# A helical minibinder against bacterial topoisomerase II

The binder covered a mostly helical surface of bacterial topoisomerase II. One stretch of the target presented aromatic and aliphatic side chains flanked by an aspartate and a glutamine. Beside it, a second helix and the following loop offered a more polar surface, rich in basic residues.

Target sequence: MARNQVIRFKLYLSYDQFLAVYQGIANTVNVRADDGRRIQFPASKIQRFLTKDGIQGYFEMELTPHNKFVAINRIA

Starting minibinder, 89 residues: NEDEELTEKDEELVEDHIENINILLDVDPERFLRNRRAAKAAYKMILRMLRKVKHKNPVLYRRVKRLKRRFKRELKEYAGRDFSGLENQ

Predicted complex (target, then binder):
């Protein structure tokens, strides 16, 4: 029985770094996960966590066994 | 330019862009809209979405028009600008 993968990472983006999406400069986020992997995903996956202080937190990304995106949630 | 069908993927992308721009306006409209480059890019995206859904999805068309109206109002309020010249007339 194949189980989904769970990947955890810290993320700190300033408001201006997130805003760069609409300047055509960046549309992906790159992070280093707790297990040492480097992960890249679209900024739109994290946009709901935006505040005036940008995006800050500890997140959990769920993937299928074949590395397809399922969800991302803030866990701290 | 052609009478292409509007796919479910196209509709999802339009909805995603509506959410993105509304979030930027909700969180810190002054910081967003006073950034001329970012505001201009967002407005061009709104116009592109209107052209894409016009006459093909009335519900989405109305939603993008509402976003455009909000964006123009807040752009004037927070940045004193008007991008109507980008609408080609």
């Amino acid at each position: 029985m194949a189980r989904n993968q769970v990947i955890r990472f810290k993320l700190y983006l300033s408001y201006d770094q997130f805003l760069a999406v609409y300047q055509g400069i960046a549309n992906t986020v790159n992070v280093r996960a707790d297990d040492g992997r480097r992960i890249q995903f679209p900024a739109s996956k994290i946009q709901r966590f935006l505040t005036k202080d940008g995006i800050q937190g500890y997140f959990e990304m769920e993937l299928t066994p074949h590395n397809k995106f399922v969800a991302i949630n803030r866990i701290a | 330019n052609e009478d292409e069908e509007l796919t479910e993927k196209d509709e999802e992308l339009v909805e995603d862009h509506i959410e993105n721009i509304n979030i930027l306006l909700d969180v810190d409209p002054e910081r967003f809209l006073r950034n001329r480059r970012a505001a201009k890019a967002a407005y061009k995206m709104i116009l592109r979405m209107l052209r894409k859904v016009k006459h093909k999805n009335p519900v989405l068309y109305r939603r993008v028009k509402r976003l455009k109206r909000r964006f123009k109002r807040e752009l004037k309020e927070y940045a004193g600008r008007d991008f109507s010249g980008l609408e080609n007339q």

Binder helix 1 spanned both regions, placing L24 against target F18, L19 and Y22, and I23 against target Q47 and L50. Helix 2 met target Y15 and D16, while helix 3 reached target Q23.

All structures and binding changes described here were computed predictions, not laboratory measurements. Each variant was made from the best design so far, called the incumbent, and compared with it.

## Around target D16, Y22 and Q47

The first variant was E19Q/R31M. Relative to the incumbent, its predicted affinity was lowered. Binder R31 had rested against target Y15 and formed a salt bridge with target D16. Methionine kept the ring contact but had no charge to offer the aspartate, and binder L24 gained a backbone hydrogen bond to Y15. Binder position 19 only grazed target Q47 before and after. The lost salt bridge was the likelier cause, although this variant could not separate the two mutations.

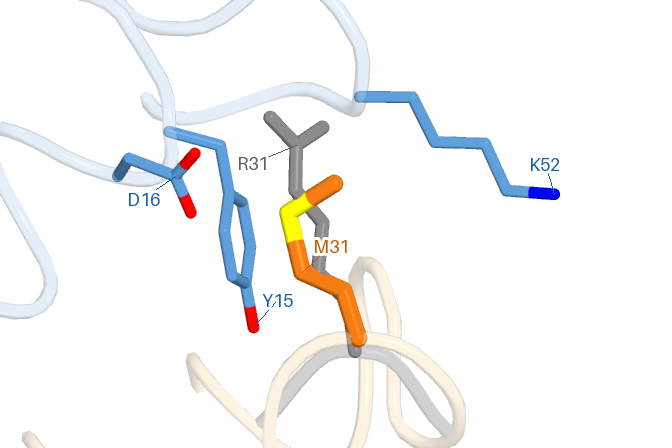
Binder mutation R31M, with the old side chain in gray, the new one in orange, and target Y15, D16 and K52 in blue. Here and below, any dashes link polar atoms that lie close in one sampled model; the text goes by what most predictions agree on, which may be fewer bonds.

With A42M, the binder was predicted to be about on par with the incumbent, which stayed in place. On helix 3, alanine had scarcely reached target Y22, whereas methionine lay against the ring. Binder L24 meanwhile lost its contact with that tyrosine, so one hydrophobic contact may simply have replaced another.

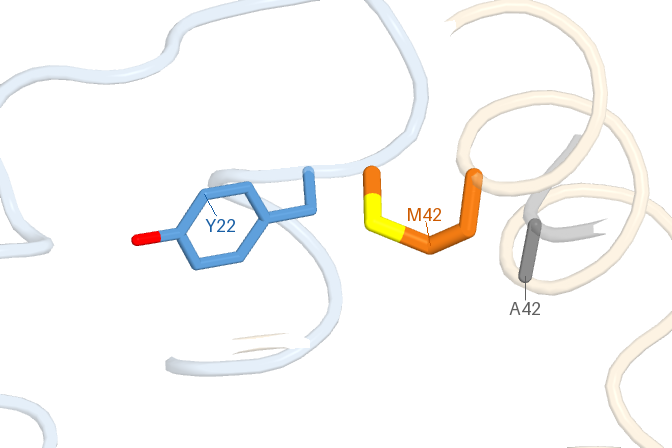
Binder mutation A42M beside target Y22.

Variant R31S was classed as affinity-lowering in the prediction. Serine still touched target Y15, and the binder L24 backbone again gained a hydrogen bond to it, but the salt bridge to target D16 disappeared. A short, neutral hydroxyl side chain apparently could not replace arginine's reach and charge.

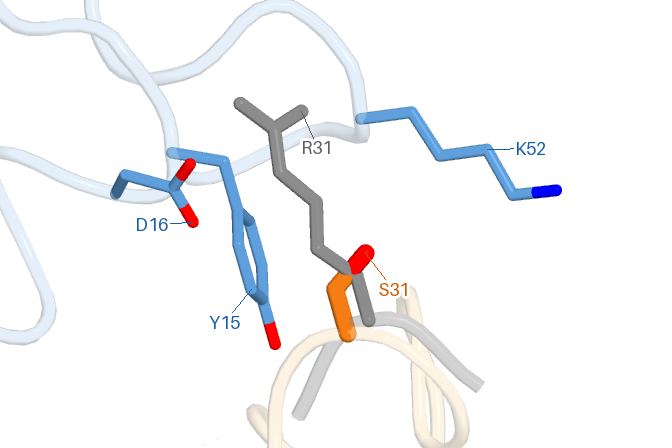
Binder mutation R31S with target Y15, D16 and K52.

Applied to the same incumbent, R31V was predicted to be detrimental to binding. Valine repeated the pattern, keeping contact with target Y15 while the binder gained the L24 backbone bond and lost the ion pair. Flexible, polar and branched replacements had now all shared that loss, suggesting that charge pairing with target D16 was what distinguished arginine.

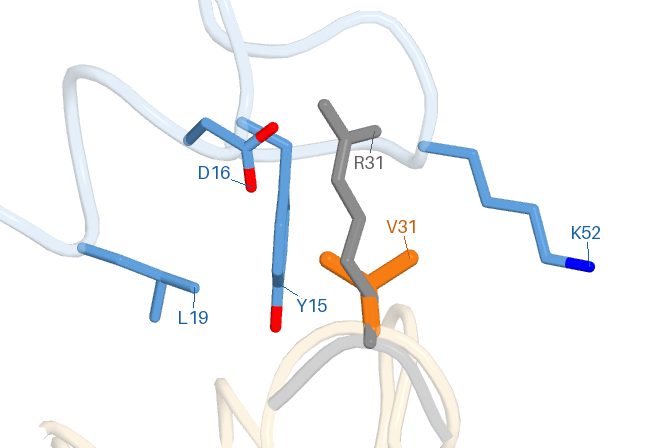
Binder mutation R31V with target Y15, D16, L19 and K52.

Next came E19Y, on helix 1, for which the computed affinity fell below the incumbent's. Glutamate had brushed target Q47, and tyrosine instead brushed target R48. Such marginal contacts did not explain the result, though removing a negative charge near a basic surface may have contributed.

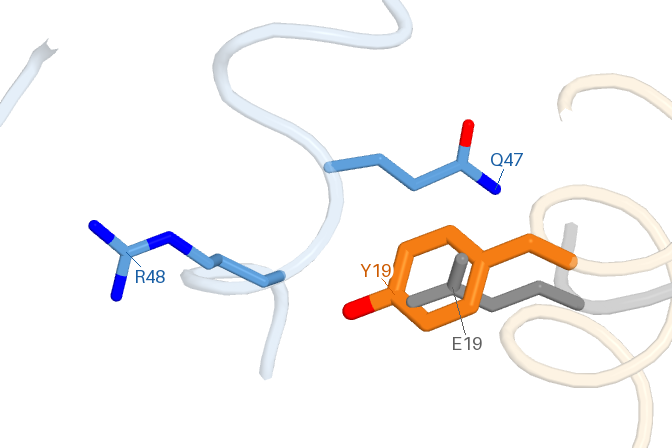
Binder mutation E19Y near target Q47 and R48.

## Where helices 1 and 3 met target Y22 and Q23

With A41G, the binder was predicted to be tighter, and this variant became the incumbent. Alanine on helix 3 had made no persistent target contact, and glycine only skimmed target Y22. The larger changes lay on helix 1, where binder H17 now packed against Y22 and hydrogen-bonded to it, and the L24 backbone bonded to target Y15. Binder N20 gave up its packing against Y22, as did binder V27 against target L50. Removing a methyl group plausibly let the helices settle differently around the tyrosine.

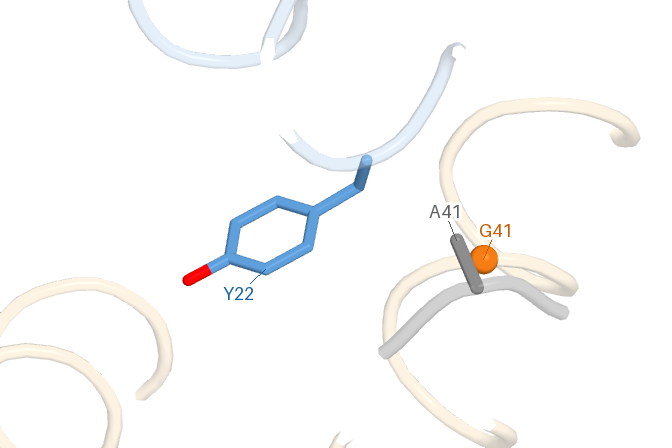
Binder mutation A41G beside target Y22.

Variant N20G/E87D was classed as affinity-enhancing in the prediction, and both mutations were carried forward with A41G. Binder N20 had hydrogen-bonded to target Y22 and leaned on target Q47, whereas glycine made only glancing contact with either. In exchange, binder E12 formed a salt bridge with target K45, binder D16 hydrogen-bonded to target S44, and binder E19 settled against Q47. Binder A38 and M45 lost their packing against target Q23 and Y22, respectively.

Glycine usually costs helix stability, but here it may have let helix 1 approach the polar surface more closely. Binder position 87, in a loop, had no lasting target contact in either form, making N20G the likelier contributor, although it was never tested alone.

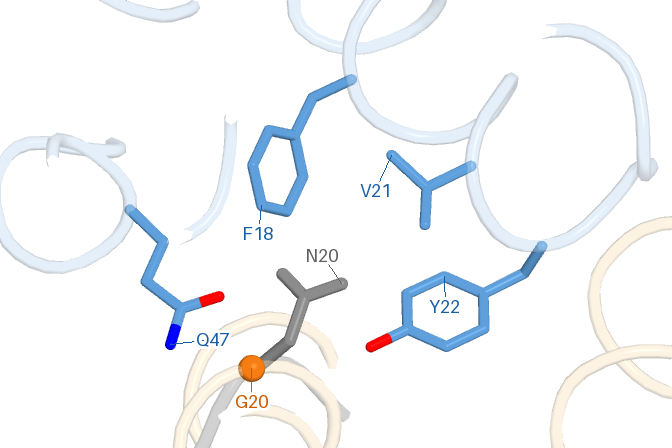
Binder mutation N20G among target F18, V21, Y22 and Q47.

Applied to this new incumbent, R37K was predicted to be neutral for binding and was not retained. Arginine on helix 3 had lain against target Q23 and hydrogen-bonded to its backbone. Lysine kept the packing without the bond, which suggested that the bond contributed little.

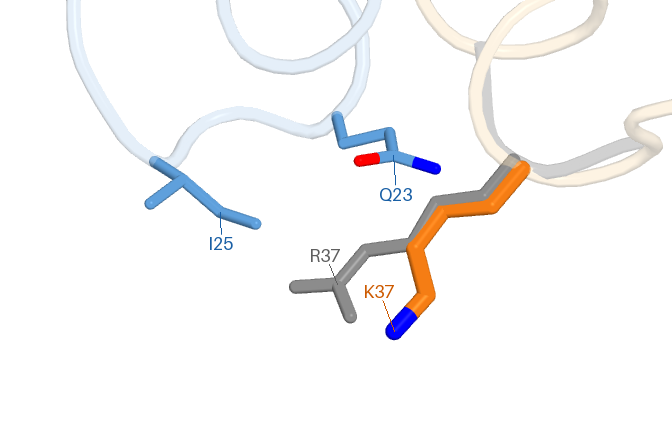
Binder mutation R37K with target Q23 and I25.

## The central face of helix 1 and its borders

For I23V/L24Q, modelled affinity was lowered relative to the incumbent. Binder I23 had touched target Q47, R48 and L50, but the shorter valine reached only L50. Binder L24 had nestled among target Y15, F18, L19 and Y22. Glutamine kept the tyrosines and hydrogen-bonded to Y15, but lost F18 and L19.

New contacts from binder I21, F32 and M45 to target Y22 came with the loss of hydrogen bonds from binder R31 and R37 to the target backbone. Placing an amide in a hydrophobic site could have been costly, as could trimming the isoleucine, and their shares remained unresolved.

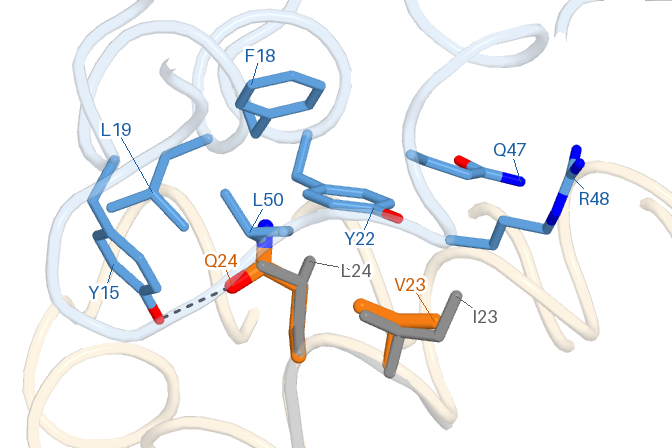
Binder mutations I23V/L24Q with target Y15, F18, L19, Y22, Q47, R48 and L50.

With D28P/R37N, the binder was expected to be looser than the incumbent. Binder D28, in the loop after helix 1, had contacted target Y15 and K52 and made a backbone hydrogen bond to Y15. Proline kept only K52, and binder V27 also parted from Y15, although L24 gained target L50. Asparagine at binder position 37 still touched target Q23 but lacked the bond to its backbone. Proline restricts backbone geometry and may have reshaped the loop beside Y15.

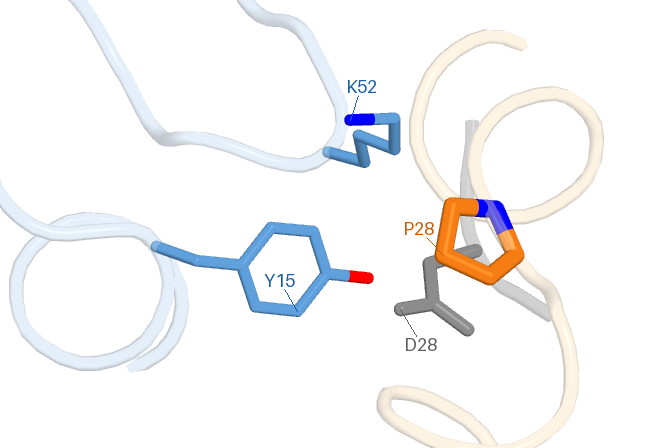
Binder mutation D28P with target Y15 and K52.

Variant E19Y, now made in the incumbent carrying both new glycines, was classed as strongly affinity-lowering in the prediction. Binder E19 by this stage packed against target Q47 and hydrogen-bonded to it, whereas tyrosine lay against target R48. Binder D16 also lost its hold on target S44 and Q47. Gains elsewhere, including a hydrogen bond from binder H17 to Q47, apparently did not compensate. The penalty was larger than before, probably because the glutamate had become part of a polar network.

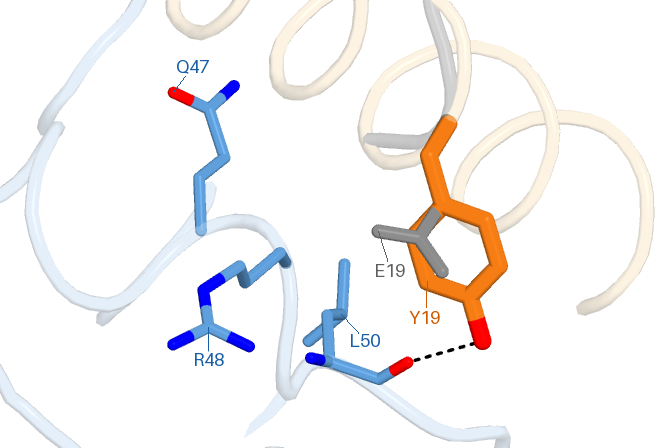
Binder mutation E19Y with target Q47, R48 and L50, the old binder superimposed on the new pose.

Applied alone, R37N was predicted to be neutral for binding, and the incumbent stood. Asparagine lost the hydrogen bond to the target Q23 backbone and made only faint contact with target Y22 and Q23. This tolerance agreed with the lysine result and pointed to D28P as the main liability in D28P/R37N.

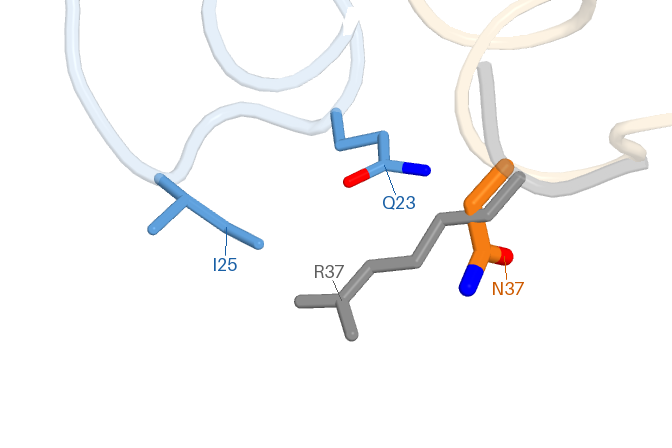
Binder mutation R37N with target Q23 and I25.

For L24V, predicted affinity was raised, and the variant became the incumbent. Where leucine had packed against target Y15, F18, L19 and Y22, valine packed against F18 and Y22 and made a backbone hydrogen bond to Y15. The backbones of binder G20 and I21 gained hydrogen bonds to Y22, and binder F32 gained contact with Y15. Binder E12 lost its salt bridge to target K45, and binder E19 its packing against target Q47. A smaller side chain that remained hydrophobic seemed to let the helix sit closer to the aromatic patch.

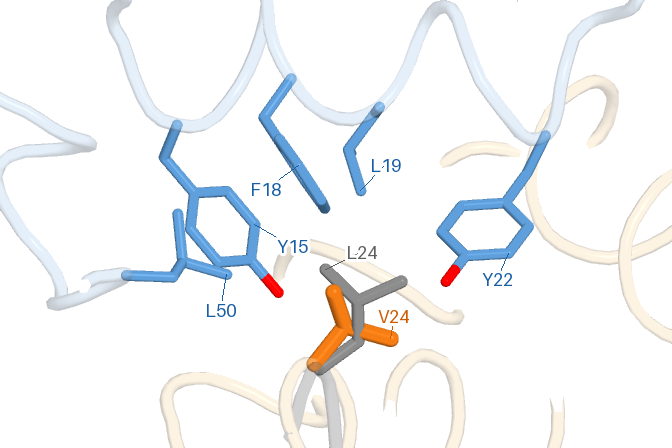
Binder mutation L24V among target Y15, F18, L19, Y22 and L50.

## Helices 2 and 3 over the aromatic patch

With F32N/R37I, the binder was predicted to be far looser than the incumbent. Binder F32 had spanned target Y15, L19 and Y22, but asparagine reached only L19. Isoleucine at binder position 37 lost the hydrogen bond to the target Q23 backbone and hardly met that residue. Binder G20 and N35 lost their bonds to target Y22 and Q23, respectively, and V24 left target F18. Given the earlier tolerance at position 37, loss of the phenyl ring was the likelier cause, though isoleucine was never tested separately.

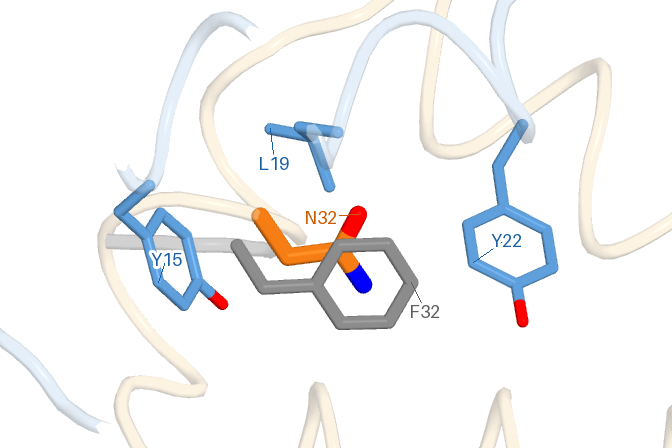
Binder mutation F32N with target Y15, L19 and Y22.

Variant A42D was classed as strongly affinity-lowering in the prediction. Binder A42 now rested against target Y22, and aspartate kept that contact while adding hydrogen bonds to target Y22 and Q23. However, binder G20 lost its backbone bond to Y22, and V24 lost its packing against target F18 and Y22. The new bonds probably could not repay the cost of stripping water from a carboxylate and disturbing the central contacts.

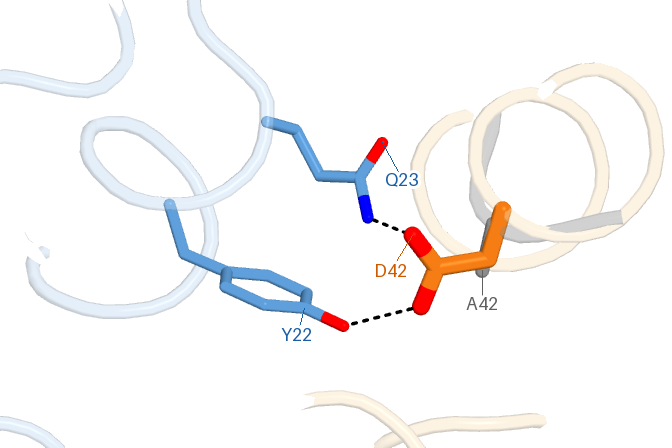
Binder mutation A42D with target Y22 and Q23.

Applied together, N35Q/A42Y were predicted to be detrimental to binding. Binder N35 had touched target L19 and hydrogen-bonded to target Q23, while glutamine bonded to target D16 instead. Tyrosine at binder position 42 extended alanine's contact with target Y22 to L19 and Q23, and bonded to the L19 backbone. Despite further packing gains elsewhere, binder G20 and I21 lost their backbone bonds to Y22, and I21 its packing there. The bulky ring may have displaced helix 1, but neither mutation was isolated.

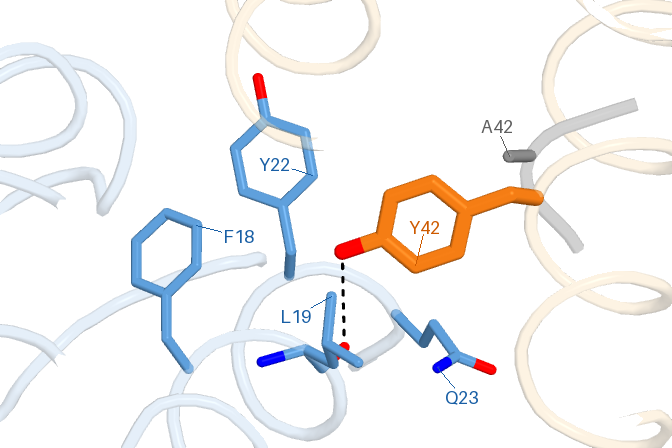
Binder mutation A42Y with target F18, L19, Y22 and Q23.

## The interface as a whole

The best design carried N20G/L24V/A41G/E87D. It was predicted to bind far better than the starting design, and its interface was modelled with confidence.

Final sequence: NEDEELTEKDEELVEDHIEGINIVLDVDPERFLRNRRAAKGAYKMILRMLRKVKHKNPVLYRRVKRLKRRFKRELKEYAGRDFSGLDNQ

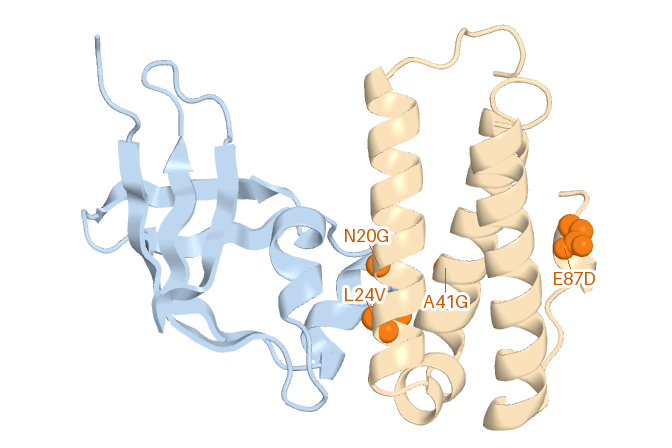
The final complex, with the target in pale blue, the binder in pale orange and the side chains that differ from the start as orange spheres.

The predictions favored a close fit around target Y15, F18, L19 and Y22. On the binder, that meant glycine at 41 and probably at 20, a compact hydrophobic valine at 24, and probably an aromatic ring at 32. At the borders, they favored binder R31 paired with target D16 and binder E19 hydrogen-bonded to target Q47. Binder position 37 tolerated lysine or asparagine, and alanine sufficed at 42, where methionine had brought no gain in the starting design.

The predictions disfavored neutral replacements at binder position 31, tyrosine at 19 and aspartate at 42. Paired mutations also cautioned against proline at 28 and, less certainly, polar amides at 24 or 32 and tyrosine at 42. Near target Y22, leaving room for the binder's backbone was favored over adding side-chain contacts.